# Reshaping a minibinder for ribosomal protein uL23

The target is large ribosomal subunit protein uL23 from the Patescibacteria group.

Target sequence: MKSPSHILLSPRITEKGAYLSEHGAYVFNVSSQANKMEIAQAVKAIYKVVPRKVTVARVPGKNRMTRGTNRTGKSAGGKKAYVYLKAGEKIELI

Starting minibinder: SEEDEEQLREDKEDLRDLREMLAEWEDILANEPLSDEMRRNVIDFIAVLREDIANLEILIAAAENQ

Structure prediction before any mutation:
């Protein structure tokens, strides 16, 4: 069983995101191992809303940064998730 | 392999979803009354979506050519 905090790694909060959030769209960096269902469940667990849609984009990994125990690597690859909420719902990113 | 075929299928589904998302935001840009600041933000987001789509198209093309 994967913890929601291990699935949703970080939200992408910018001032430009205010318009996206008005349309119910939020962007997260997520575990490369997470699928859409796990992402939706993590959003539900953490933010108490059920997304109407989750779209995933793989982030290319370059150089491999194969020093797996070393956190100083760059371009390790990953995954972004675009999370759409139902009309009128919003996420408070604290 | 079966893993490669499943990944390709998932990538194609994700590409379709990203393209639908791009189309939705392009419609917002074309049809909604937006302030100059809001318009710039939507344009920037569309550029991000196009980059994600291009990256995924490259991965899919590589997989199909192997």

Every structure and every effect on binding described here is a computed prediction, not a measurement.

## 1. Positions 7, 17 and 18

With aspartate in place of Gln7, tyrosine in place of Asp17 and methionine in place of Leu18, all in the binder's first helix, predicted binding is reduced. Asp7 loses touch with target Arg58, and Tyr17 gives up a salt bridge to target Lys36. Leu18 rests against the target's Thr55, Ala57 and Tyr82, a strand surface that Met18 only grazes. Any of these losses could contribute.

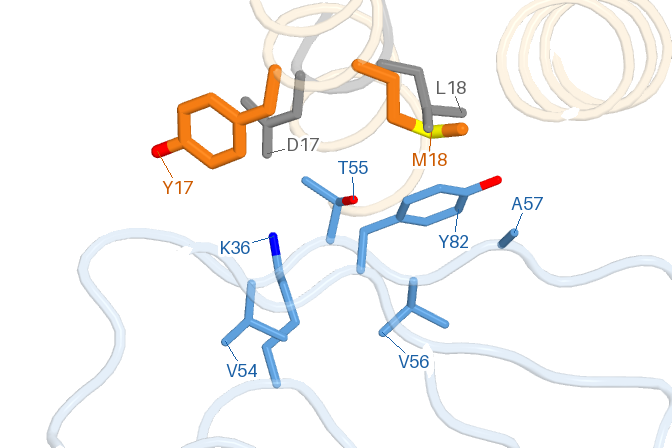
Tyr17 and Met18 near target Lys36, Thr55, Ala57 and Tyr82, with old side chains gray, new ones orange and target residues blue. Only one of the repeated predictions is pictured each time, with dashes for its possible hydrogen bonds; some don't hold up in repeat predictions, and the text doesn't count them.

## 2. Positions 18, 52 and 59

This candidate puts phenylalanine in place of Leu18, tyrosine in place of Asp52 and valine in place of Leu59, and is predicted to bind far more weakly. It has no reliable placement on the target. One suspect is the loss of Asp52, whose carboxylate in the second helix pairs with target Lys80 and hydrogen-bonds to target Tyr82.

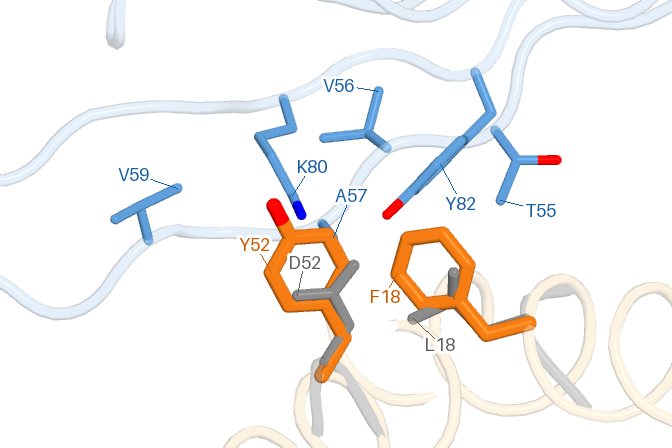
Tyr52 and Phe18 laid onto the parent's pose, near target Ala57, Lys80 and Tyr82.

## 3. Positions 18 and 24

Phenylalanine in place of Leu18, now with tyrosine in place of Glu24, raises predicted affinity. The ring keeps leucine's contacts and adds target Val56, while Tyr24 reaches target His23. Both plausibly bury more surface, though neither is tested alone. Phe18 is evidently tolerated, which points to the other swaps in candidate 2. This becomes the parent sequence.

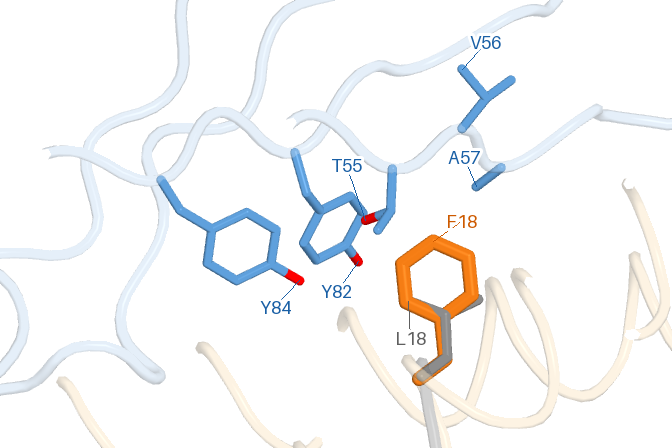
Phe18 beside target Thr55, Val56, Ala57 and Tyr82, with the old binder laid onto the new pose.

## 4. Positions 14, 24 and 45

Predicted binding falls sharply with glutamate in place of Asp14, phenylalanine in place of Tyr24 and aspartate in place of Phe45. No trustworthy pose emerges. The parent's Phe45 lies against target Ala25 and Tyr82, where burying a charge would probably be costly, although the other swaps may share the blame.

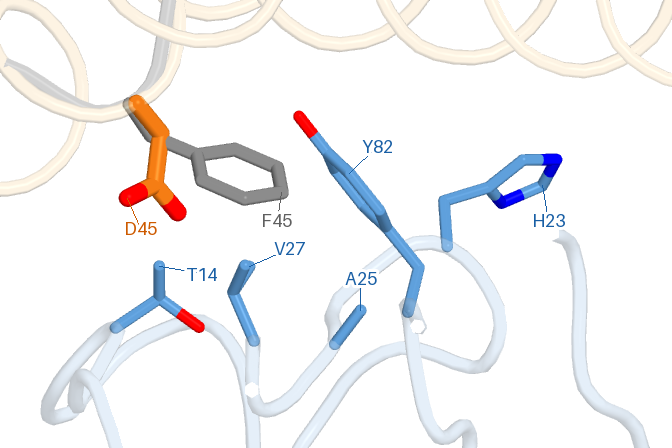
Asp45 laid onto the parent's pose, near target Ala25, Val27 and Tyr82.

## 5. Positions 14 and 41

Asparagine in place of Asp14 and aspartate in place of Asn41 leave predicted binding essentially unchanged. Asn14 trades the salt bridge to target Lys36 for a hydrogen bond, nestles against target Thr55 and Val56, and bonds to the latter's backbone. Asp41 stays peripheral. Binder Tyr24 and Trp25 lose contacts with target His23, perhaps offsetting any gain.

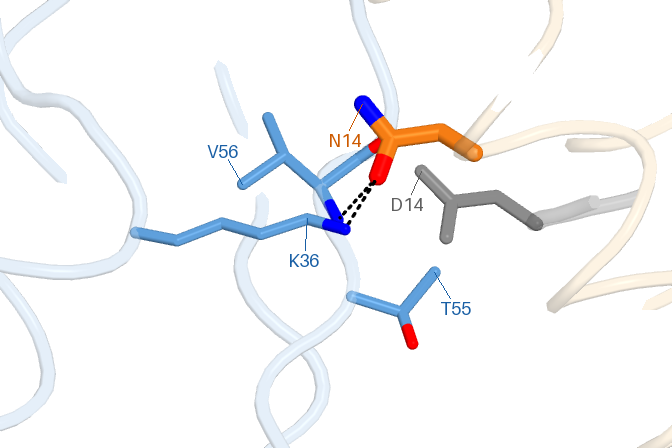
Asn14 with target Lys36, Thr55 and Val56.

## 6. Position 11

With glycine in place of Asp11, predicted affinity is much lower. The swap removes a salt bridge and packing with target Arg58, and the complex can no longer be modelled with confidence. Glycine also favors helices poorly, so it may loosen the first helix itself.

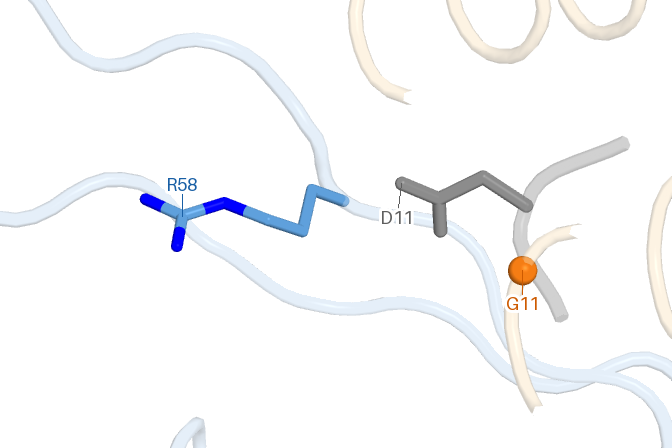
Gly11 opposite target Arg58.

## 7. Position 41

Aspartate in place of Asn41, on its own, makes no appreciable difference to predicted binding. Asn41 skims target Lys16, whereas Asp41 leans on target Leu20 and forms no salt bridge. This rim position appears to accept either side chain.

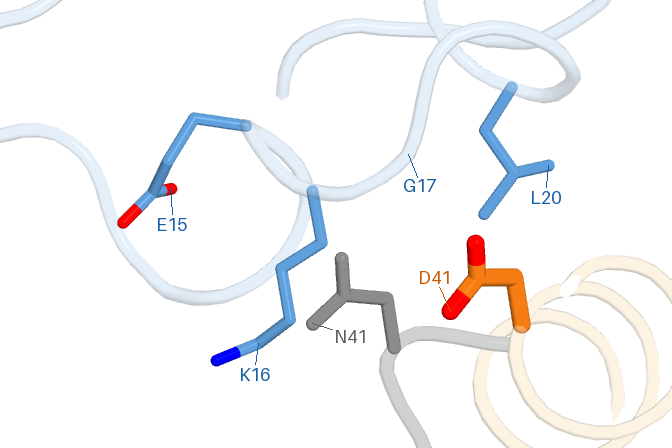
Asp41 near target Glu15, Lys16, Gly17 and Leu20.

## 8. Positions 11, 41 and 52

A candidate with glutamate in place of Asp11, arginine in place of Asn41 and glutamate in place of Asp52 is predicted to bind worse. The glutamates keep their salt bridges to target Arg58 and Lys80, but lose packing against those residues and target Ala57. Arg41 meets target Leu20, and the binder shifts. Preserving charge may not be enough when a longer side chain alters the spacing.

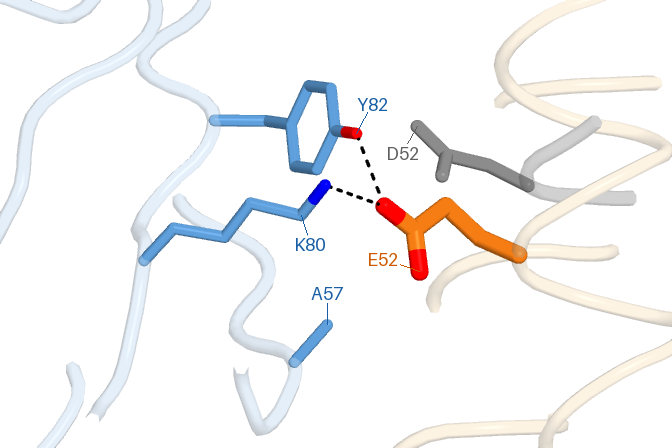
Glu52 with target Ala57, Lys80 and Tyr82.

## 9. Positions 14, 44 and 59

Serine in place of Asp14, asparagine in place of Asp44 and alanine in place of Leu59 greatly reduce predicted binding. The pose is too uncertain to interpret. In the parent, Asp44 hardly reaches the target, so losing Asp14's pairing with target Lys36 or Leu59's cover over target Arg58 and Pro60 seems the likelier cause.

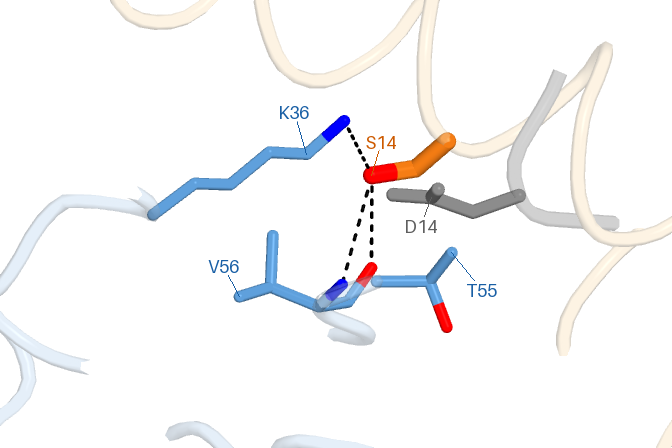
Ser14 near target Lys36, Thr55 and Val56.

## 10. Positions 14, 41 and 48

Combining asparagine in place of Asp14, aspartate in place of Asn41 and methionine in place of Val48 improves predicted binding. The first two swaps were neutral together in candidate 5, so methionine makes the difference in this background. Val48 falls almost short of the target, whereas the longer, flexible Met48 reaches its Val27 and Tyr82, probably extending the hydrophobic core. Asn14 again bonds to target Lys36 and the Val56 backbone. All three swaps enter the parent sequence.

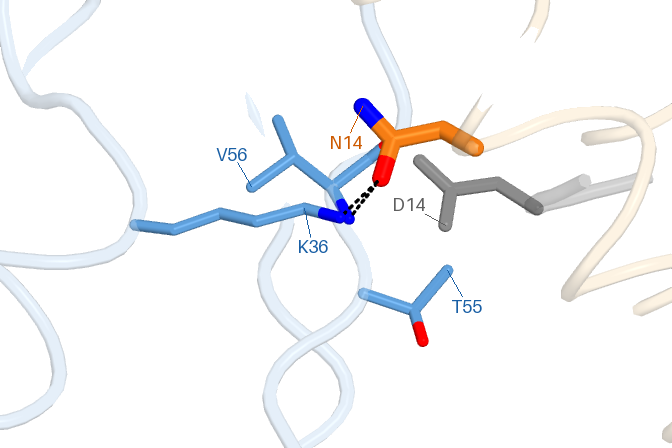
Asn14 beside target Lys36, Thr55 and Val56.

## 11. Positions 45, 52 and 56

Predicted affinity is lower with methionine in place of Phe45, asparagine in place of Asp52 and isoleucine in place of Leu56. Met45 retains phenylalanine's partners, and Ile56 remains marginal. Asn52 still hydrogen-bonds to target Tyr82 but cannot form the salt bridge to target Lys80, the most visible loss and a plausible cause.

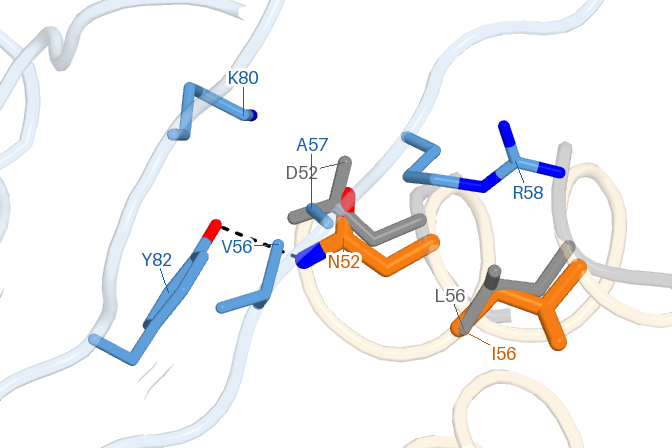
Asn52 and Ile56 near target Val56, Ala57, Lys80 and Tyr82.

## 12. Position 56

Given phenylalanine in place of Leu56, the binder is predicted to bind more weakly. The ring gains a contact with target Ala57, but binder Asn14 loses its hold on target Thr55 and Val56, including the backbone hydrogen bond. Extra bulk here may push the first helix off the strand.

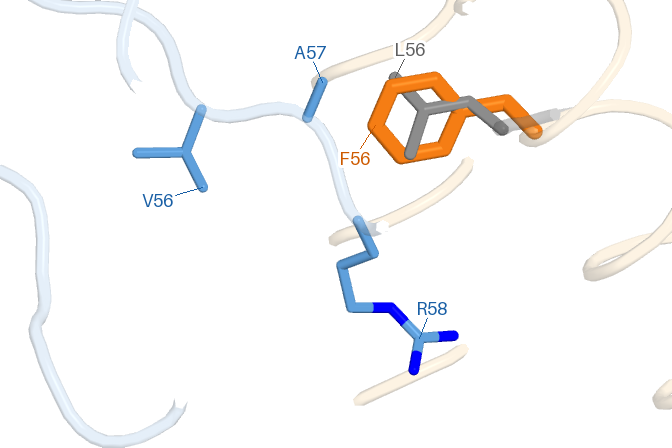
Phe56 near target Val56, Ala57 and Arg58.

## 13. Positions 14 and 25

Leucine in place of Asn14 and tyrosine in place of Trp25 give much worse predicted binding. No convincing pose is found. Leucine cannot make asparagine's side-chain hydrogen bonds, and tyrosine offers less surface than the tryptophan spanning the target's helical Tyr19, Leu20 and His23. Either could be responsible.

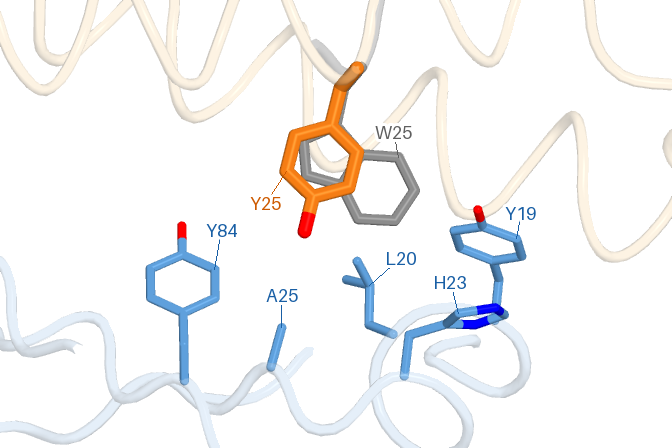
Tyr25 near target Tyr19, Leu20, His23 and Tyr84.

## 14. Position 50

Predicted binding stays about level with lysine in place of Arg50. Neither side chain makes lasting contact with the target, and the charge is conserved, so little effect is to be expected.

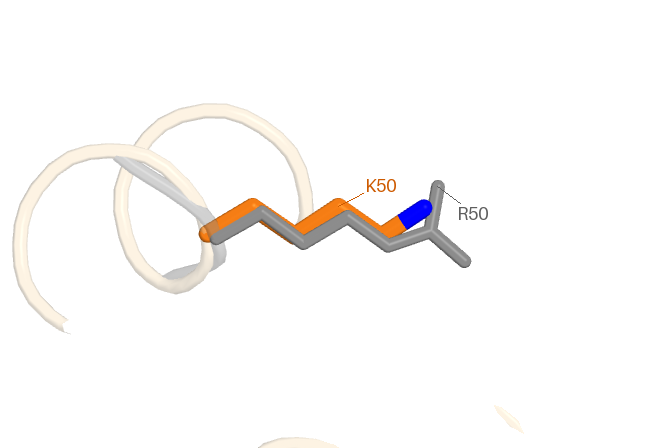
Lys50, with no target residue close enough to draw.

## 15. Position 49

With isoleucine in place of Leu49, the candidate is predicted to bind more tightly. Both isomers touch target Tyr82, but binder Phe45, a helical turn away, now also reaches target Ala25 and Val27. Isoleucine's different branching may help seat that ring. This candidate is the new parent sequence.

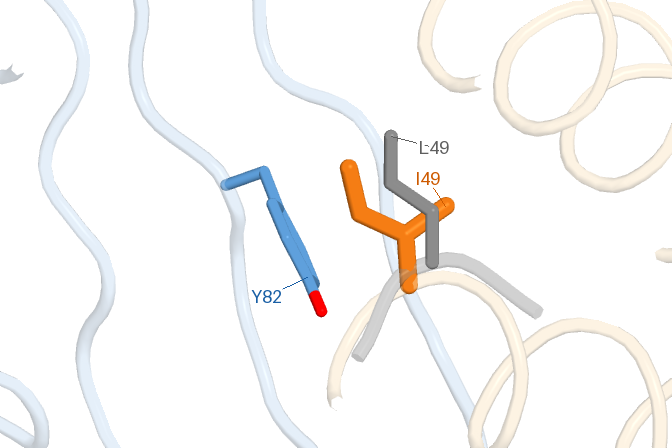
Ile49 against target Tyr82.

## 16. Positions 14 and 49

Phenylalanine in place of Asn14 and arginine in place of Ile49 lower predicted affinity steeply. The model finds no dependable arrangement. Presumably a bulky ring suits the polar site by target Lys36 poorly, or a charge disrupts the packing around target Tyr82, or both.

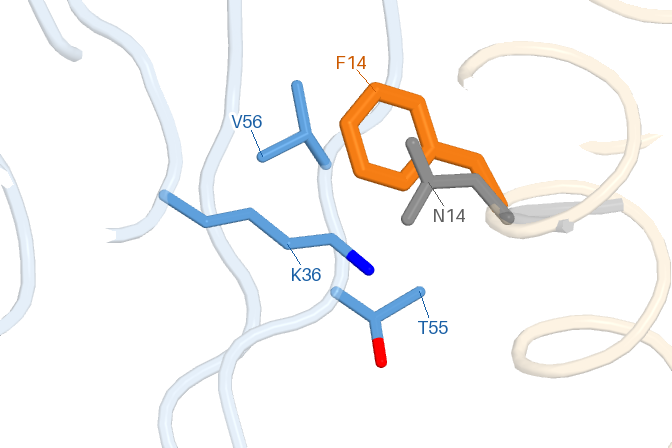
Phe14 laid onto the parent's pose, near target Lys36, Thr55 and Val56.

## 17. Positions 13, 42 and 45

The candidate with lysine in place of Glu13, isoleucine in place of Val42 and leucine in place of Phe45 is predicted to bind far worse. Lys13 brings a positive charge near target Lys36, while Ile42 keeps valine's contact with target Tyr19. Leu45 no longer reaches the target's Ile13, Ala25 or Val27. Repulsion and an underfilled hydrophobic patch may both matter.

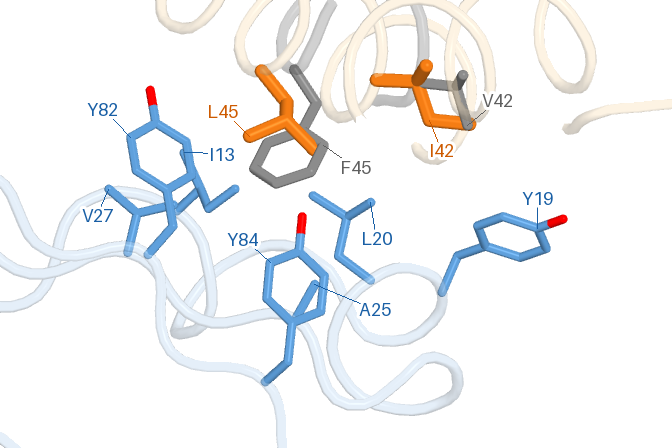
Leu45 and Ile42 among target Ile13, Tyr19, Leu20, Ala25, Val27 and Tyr82.

## 18. Positions 11, 45 and 55

With tyrosine in place of Asp11, tyrosine in place of Phe45 and threonine in place of Asn55, predicted binding is roughly unchanged. Tyr11 and Thr55 let go of target Arg58 and Pro60, respectively. Tyr45 packs less widely but hydrogen-bonds to target Tyr84, and binder Glu13 pairs with target Lys36, possibly compensating. The Asp11 salt bridge is dispensable here, suggesting that glycine's earlier effect involved more than lost charge.

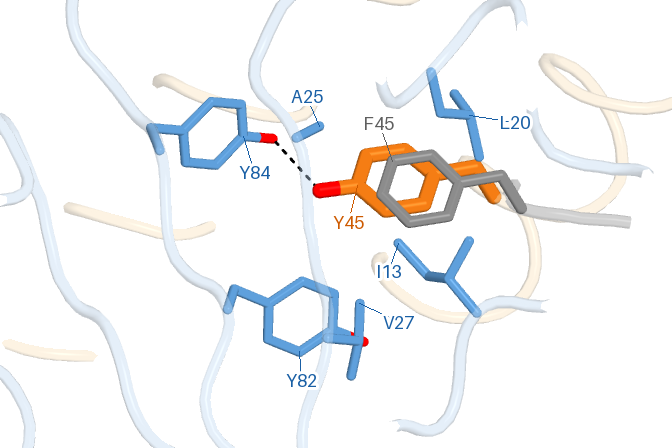
Tyr45 among target Ile13, Leu20, Ala25, Val27, Tyr82 and Tyr84.

## The resulting design

Candidate 15 is the best overall, carrying Asn14, Phe18, Tyr24, Asp41, Met48 and Ile49. It has a confidently modelled interface and is predicted to bind far better than the starting minibinder.

Final sequence: SEEDEEQLREDKENLRDFREMLAYWEDILANEPLSDEMRRDVIDFIAMIREDIANLEILIAAAENQ

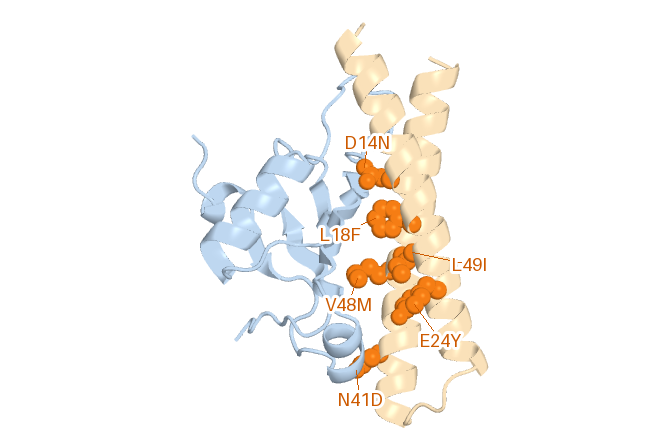
The final complex, with the target pale blue, the binder pale orange and changed side chains as orange spheres.

## What this target wants

The predictions favor a hydrophobic core around target Tyr82, built from binder Phe18, Met21, Phe45, Met48 and Ile49. The clearest gains come from a longer side chain at 48 and isoleucine's shape at 49, while 45 seems to prefer an aromatic ring. Alongside, binder Trp25 and nearby nonpolar residues cover target Tyr19 and Leu20, Tyr24 meets target His23, and Leu59 covers target Arg58 and Pro60.

Around that core, the predictions favor short polar side chains facing the target's positive charges: asparagine or aspartate at 14 for Lys36, and aspartate at 52 for Lys80 and Tyr82. Binder Asp11 and Asp17 add salt bridges to target Arg58 and Lys53. Positions 41 and 50 tolerate conservative swaps.

Glycine at 11 and phenylalanine at 56 are each disfavored alone. On weaker evidence, from combined swaps, the predictions also argue against charge at 45 or 49, a positive residue at 13, other side chains at 14 or 52, and smaller ones at 25, 45 or 59.